# Mutations in a minibinder against a Pseudovibrio Omp19 domain protein

The target was a Pseudovibrio protein annotated as containing an alkaline proteinase inhibitor/outer membrane lipoprotein Omp19 domain, and the sequence used may represent only one domain. The site consisted mainly of strands and loops, with hydrophobic, polar and basic side chains.

Target sequence: MIGQALLFSTAVAAGIAFSEATEAASDNSACPAFVAGEWYNPDPELHDLSSIELEVSCEYQSPYIKARVKTSCRPRDCSWGWSDGYLHHSGLILLEYGGIFKSQRLNVRPGQNRLEVFMKTTVHGNESKNLQRNFILLRD

Starting binder, 75 residues: MAKLFLPDYDGEIAEDIYERFNKAFEALSEKYGPEEALEILMEYGDYDEDDDTIVVSPDDEDDYYVIDASEIVEA

Predicted starting complex, target first:
């Protein structure tokens, strides 16, 4: 079965390409540079997600994503600061913010003119107050 | 009166820092009672990284409460 060893040699060259990208993905990861910038909730109620600012770096094989999330607060929006985002192979951007009283997880689905955001809030020590909200963020 | 207890993060609560935090919780407790004040803090507390504060904005009032999060550490 020596002819199948040549397939292994061919696979080694293609395997390097496969190692950089899974077989399900193209040889290059899509870098969602188009989502960079600031996205706003057009009409947030108090405590709603108010905005997400995204930074995207495409200088390497893996996109590097940072996000700054703000919520509607008094007297002005509260900023959660910058956190690293995880780009899931489905195209979702996953954000996670921990806090003393609650944790927030955001699944961000980028679109042409909007972000669809699923926000899950876990209230520490009182799971009956956990909630999930959906938001649509727009760009000017 | 019940006191709010927070996890230890990176040090110890200085006396003046702890006293300031307790005053915010005491104000909420005077208005809503200590059990309700804790629920309000947990549900309506929003972190603001710019000021390193927790801003507590109950739904049915215009006032808000501010807790300095950078100074809340336990011995």

Nothing was tested at the bench: all structures and effects on binding were model predictions. In each round, a script mutated the binder, and the variant was compared with the parent, the best design up to that point.

## Round 1

Mutating aspartate 46 to tyrosine and valine 55 to tyrosine was computed to be unfavorable, and the starting design remained the parent. Binder Asp46 had hydrogen-bonded to target His47 and paired with Lys102, while both original residues lay against target Cys78. Two bulky rings may have crowded this surface, but the variant could not be placed reliably, so its contacts were unknown.

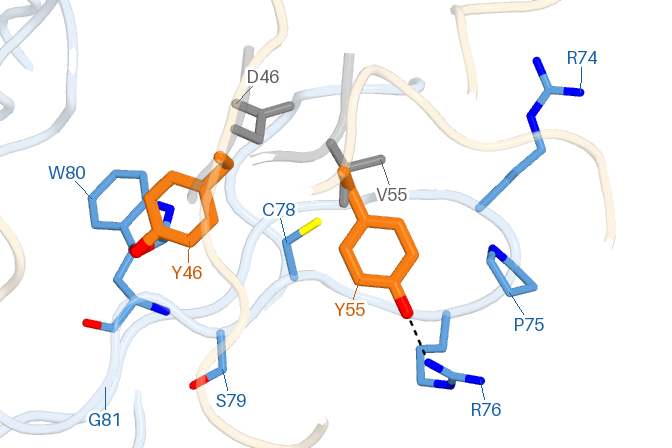
Tyrosines 46 and 55 with target Arg74 to Gly81, showing old side chains in gray, new ones in orange and target residues in blue. Throughout, dashed lines are the polar contacts of just the one model drawn; a bond that most other predictions lack is treated as absent in the text.

## Round 2

Isoleucine 17 to glutamate, aspartate 46 to glutamate, glutamate 49 to proline and threonine 53 to glutamate were together favored by the calculation and carried forward. On the binder's second strand, Glu53 formed a salt bridge with target Arg76, where threonine had made no lasting contact. The longer Glu46 traded target His47 and Lys102 for hydrogen bonds to Thr71 and Trp80. Binder Pro49 gave up a backbone hydrogen bond to target Ser79 but rested against Trp80, and binder Glu17 grazed target Gly99 and Ile100. The added charge pair was one plausible contributor.

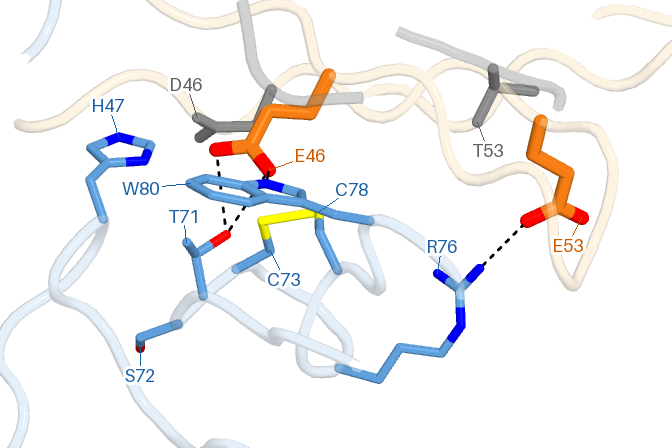
Glutamates 46 and 53 with target His47, Thr71, Arg76 and Trp80.

## Round 3

The predicted effect of aspartate 8 to asparagine, leucine 38 to tyrosine and aspartate 51 to glutamate was positive, and all were retained. Loop position 8, previously unengaged, now hydrogen-bonded to the backbone of target Val123 and His124. This may have outweighed the change at binder position 51, which still touched target Arg76 but lost its salt bridge. Binder Tyr38 made no persistent contact, whereas leucine had brushed target Phe101.

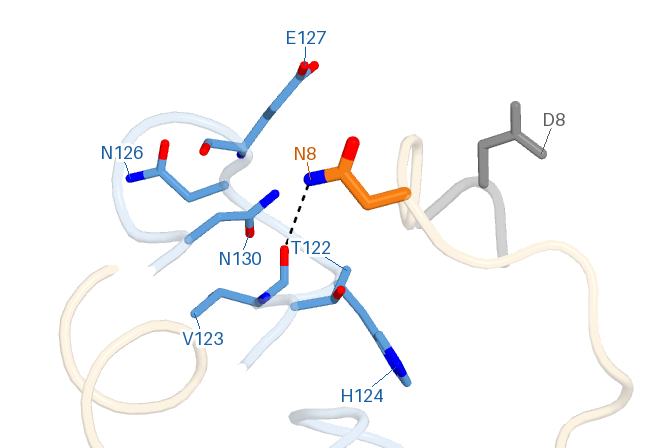
Aspartate 8 to asparagine near target Val123, His124 and Glu127, with the old binder superposed on the new pose.

## Round 4

Methionine 42 to glutamate, with aspartate 68 to serine, was computed to be favorable and gave the next parent. In the binder's second helix, Met42 had leaned on target Phe101. Glu42 kept that contact and added Val123, a backbone hydrogen bond to Lys102 and a salt bridge with Lys129. Glutamate probably suited this spot because its methylenes could cover nonpolar surface while its carboxylate reached the lysine. Binder position 68 had no stable contact in either form.

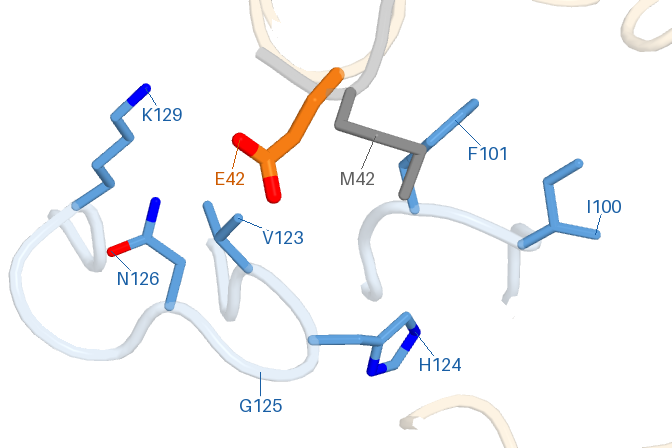
Methionine 42 to glutamate with target Phe101, Val123 and Lys129.

## Round 5

Glutamate 17 to tyrosine and aspartate 48 to serine were strongly disfavored by the calculation and discarded. Binder Asp48 had paired with target Arg76 and hydrogen-bonded to the Ser79 backbone, while binder Glu17 had only skimmed target Gly99 and Ile100. Serine cannot form a salt bridge, which suggested one cause, but the model found no trustworthy arrangement of the complex to support it.

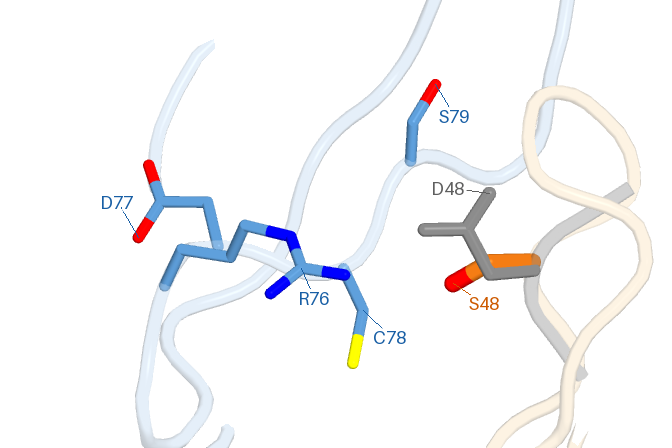
Aspartate 48 to serine with target Arg76 to Ser79.

## Round 6

For asparagine 8 to lysine, glycine 45 to alanine and aspartate 63 to lysine, the predicted effect was positive, and the variant became the parent. Binder Lys63 made a backbone hydrogen bond to target Arg74, which aspartate had scarcely reached. Binder Lys8 only brushed target His124, where asparagine had sat closely, and position 45 remained unengaged. Elsewhere, binder Pro7 and Tyr18 settled against target Ile100, and Pro7 also met Phe101, so the benefit may have been partly indirect.

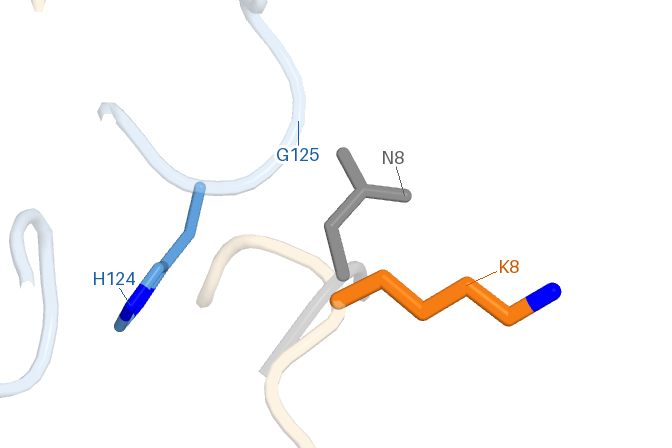
Asparagine 8 to lysine with target His124 and Gly125.

## Round 7

Tyrosine 9 to phenylalanine, glutamate 17 to leucine and leucine 41 to valine were computed to be highly unfavorable and were dropped. In this parent, binder Glu17 hydrogen-bonded to the backbone of target Ile100, which a leucine side chain cannot do. Binder Phe9 shifted from target Gly99 and His124 to Ile100, and binder Val41 still touched target Phe101. Binder Leu6, Tyr18 and Phe21 all withdrew from Ile100, suggesting that the surrounding hydrophobic cluster had loosened.

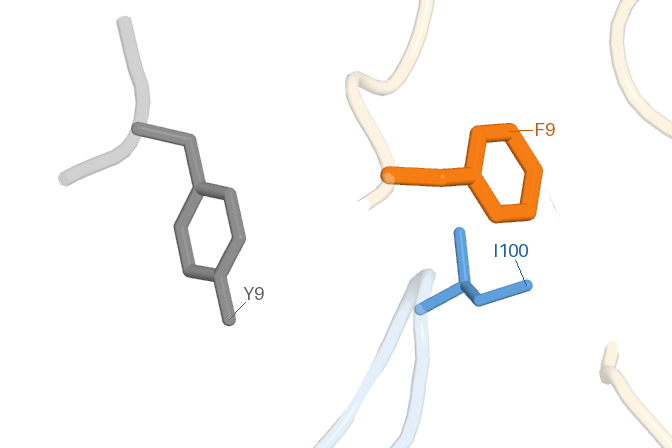
Tyrosine 9 to phenylalanine beside target Ile100, with the old binder superposed on the new pose.

## Round 8

The calculation favored tyrosine 18 to lysine, glutamate 53 to aspartate and aspartate 59 to proline, and these were carried forward. Binder Lys18 still lay against target Ile100, binder Asp53 preserved the salt bridge with target Arg76, and position 59 remained peripheral. Binder Glu46 gained a hydrogen bond to target His47. Proline may have stiffened its loop, but the contacts did not clearly explain the gain.

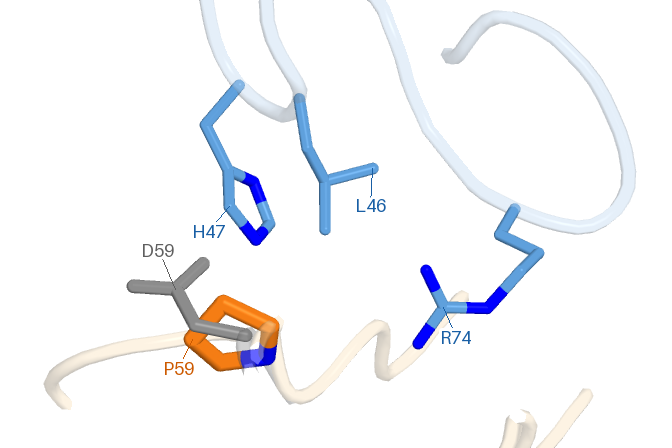
Aspartate 59 to proline with target Leu46, His47 and Arg74.

## Round 9

Lysine 8 to glycine, glutamate 42 to alanine and valine 55 to alanine had a large negative predicted effect, leaving the parent in place. Binder Ala42 retained target Phe101 but lost the links to Val123, Lys102, Asn126 and Lys129. Binder Ala55 hardly reached target Cys78, against which valine had rested, and Gly8 lost a faint contact with target His124. Truncation probably removed both polar anchoring and close packing.

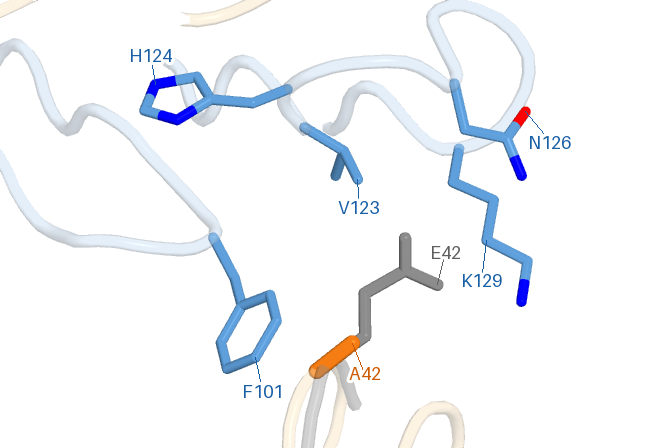
Glutamate 42 to alanine with target Phe101, Val123, Asn126 and Lys129.

## Round 10

Lysine 8 to aspartate, glutamate 17 to isoleucine and aspartate's return at position 59, proline 59 to aspartate, were strongly disfavored by the calculation and not kept. Binder Ile17 only grazed target Ile100 and lost the hydrogen bond to its backbone, consistent with a preference for a polar group here. Binder positions 8 and 59 had little contact before or after. Binder Glu42 also lost its hydrogen bonds to target Lys102 and Asn126, so the disturbance extended beyond the mutated sites.

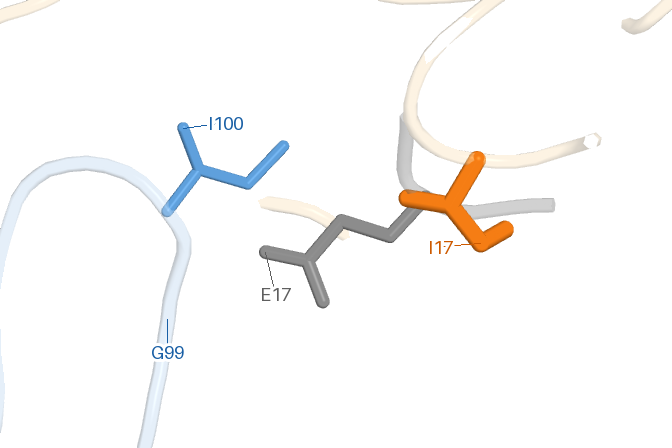
Glutamate 17 to isoleucine with target Gly99 and Ile100.

## Round 11

Proline 49 to aspartate, valine 56 to threonine and tyrosine 64 to leucine were computed to be markedly unfavorable, and the parent stood. Binder Asp49 recovered a backbone hydrogen bond with target Ser79 but gave up proline's contact with Trp80. Binder Leu64 did not replace the tyrosine against target Arg74 and Pro75, and binder Thr56 lost a marginal contact with Arg74. The restored bond apparently could not offset the losses.

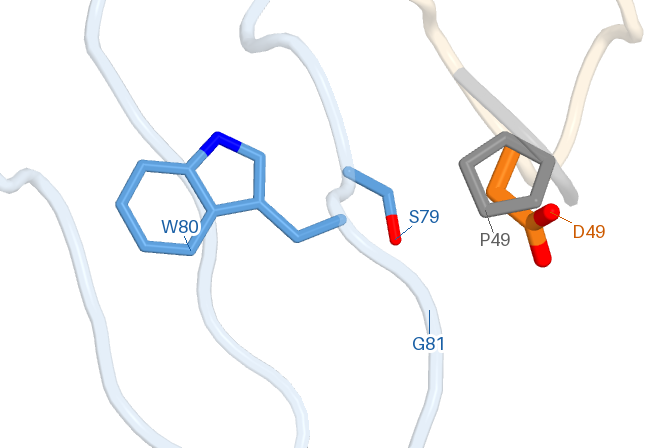
Proline 49 to aspartate with target Ser79, Trp80 and Gly81.

## Round 12

The predicted effect of tyrosine 47 to phenylalanine and alanine 75 to glycine was neutral, and neither was adopted. Either ring at binder position 47 only brushed target Ser79, and the binder's last residue had no regular target contact. The hydroxyl and methyl groups removed seemed to contribute little.

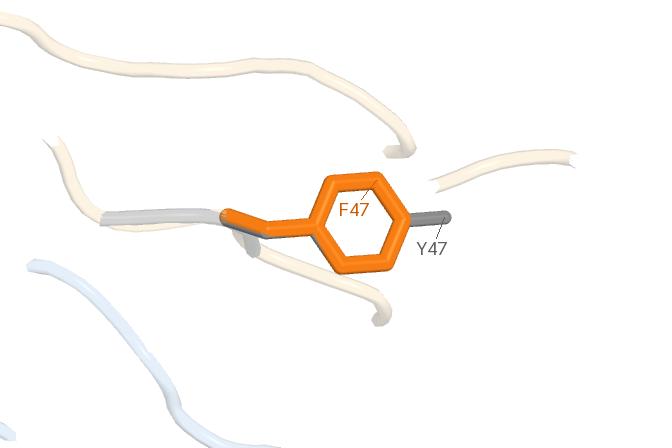
Tyrosine 47 to phenylalanine, with no target residue close enough to be drawn.

## Round 13

The calculation heavily disfavored isoleucine 13 to leucine, aspartate 48 to asparagine and serine 57 to alanine, which were discarded. Binder Asn48 kept the hydrogen bond to the target Ser79 backbone but, being uncharged, lost the Arg76 salt bridge. Binder Ala57 lacked serine's hydrogen bonds to target His47 and Arg74, and binder Leu13 kept target Ile100 but not Gly99. The lost polar interactions were the likeliest explanation.

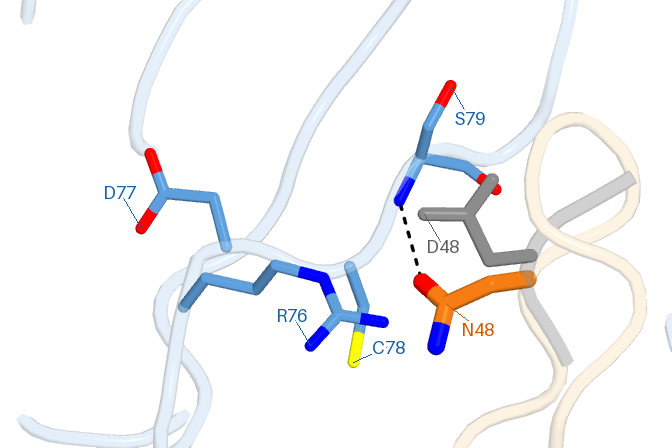
Aspartate 48 to asparagine with target Arg76 to Ser79.

## Round 14

Leucine 6 to methionine, aspartate 48 to tryptophan and aspartate 50 to glutamate had a strongly negative predicted effect and were rejected. Binder Trp48 covered target Arg76, Cys78 and Ser79 without aspartate's salt bridge or hydrogen bond. Binder Glu50 still paired with target Arg68 but released Ser79, and binder Met6 left target Ile100. Added bulk appeared to be a poor substitute for these specific interactions.

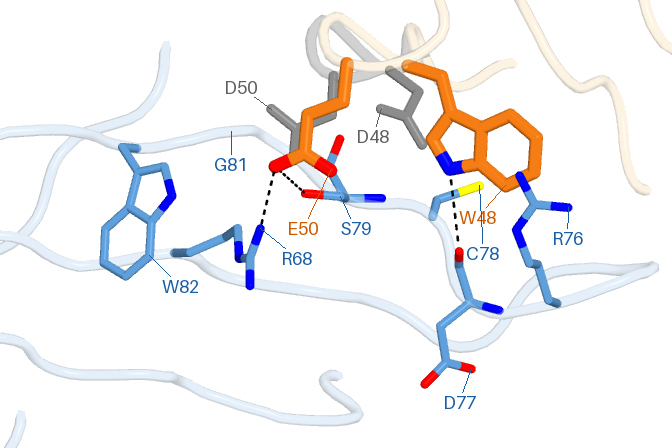
Tryptophan 48 and glutamate 50 with target Arg68, Arg76, Cys78 and Ser79.

## Round 15

Tyrosine 38 to phenylalanine and glutamate 46 to lysine were computed to be about neutral, so the parent was retained. Both rings at binder position 38 contacted target Phe101. Binder Lys46 lost glutamate's hydrogen bonds to target His47, Thr71 and Trp80, yet lay against Cys78 and Trp80. Tolerance of this charge reversal suggested that a long, flexible side chain mattered more here than an acid.

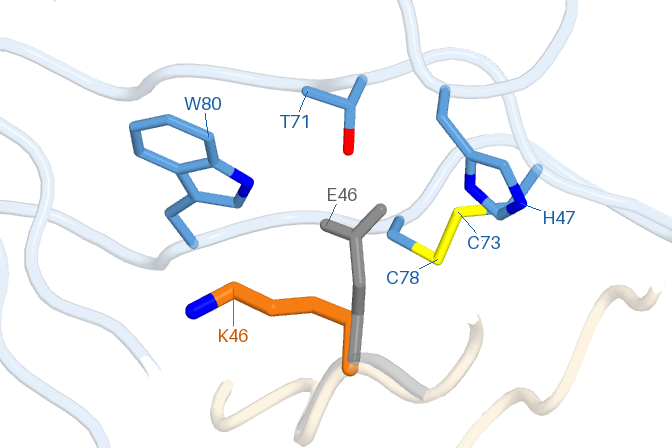
Glutamate 46 to lysine with target His47, Thr71, Cys78 and Trp80.

## Round 16

Glutamate 42 to lysine, glutamate 46 to aspartate and aspartate 53 to valine were computed to be very unfavorable and were not kept. Binder Lys42, possibly repelled by target Lys129, only skimmed His124 and Asn126. Binder Asp46 exchanged glutamate's contacts for a salt bridge with target Lys102, and binder Val53 lost target Arg76. Although binder Glu51 now paired with that arginine, it apparently did not compensate.

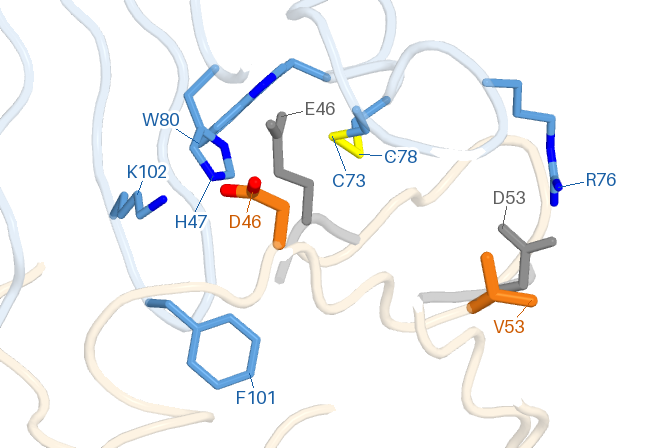
Aspartate 46 and valine 53 with target His47, Arg76, Trp80 and Lys102.

## Final design and target preferences

The best design came from round 8. It was computed to be far more favorable than the start, and its interface was predicted with confidence.

Final binder: MAKLFLPKYDGEIAEDEKERFNKAFEALSEKYGPEEAYEILEEYAEYDPDEDDIVVSPPDEDKYYVISASEIVEA

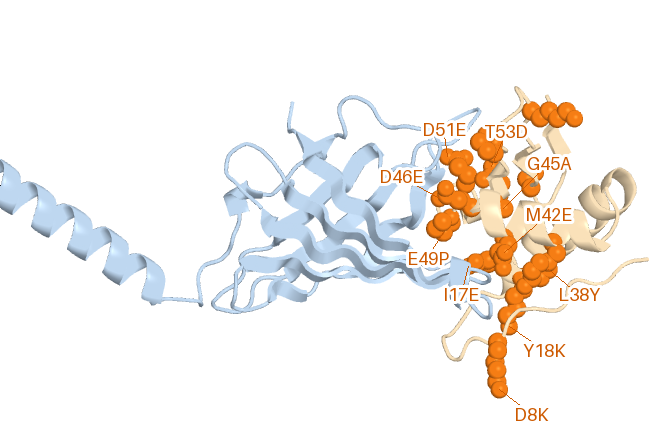
The final complex, with the target in pale blue, the binder in pale orange and side chains that differ from the start as orange spheres.

Because mutations were made in groups, preferences at single positions remained inferences. The predictions favored enclosing target Ile100 and Phe101 with nonpolar surface from binder Leu6, Pro7, Ile13, Phe21, Leu41 and an aromatic residue at 38, alongside Glu17 bonded to the Ile100 backbone. They also favored acids facing the target's basic residues: Glu42 and Glu43 at Lys129, Asp48 and Asp53 at Arg76, and Asp50 at Arg68.

Around target Cys78 and Trp80, the favored binder had a long, flexible side chain at 46, proline at 49 and valine at 55. Binder Ser57 hydrogen-bonded to target His47 and Arg74, while binder Tyr64 covered target Arg74 and Pro75.

The calculations argued against combinations that removed the acid at binder position 42, 48 or 53, put hydrophobic residues at 17, introduced tyrosines at 46 and 55, or trimmed Ser57 or Tyr64.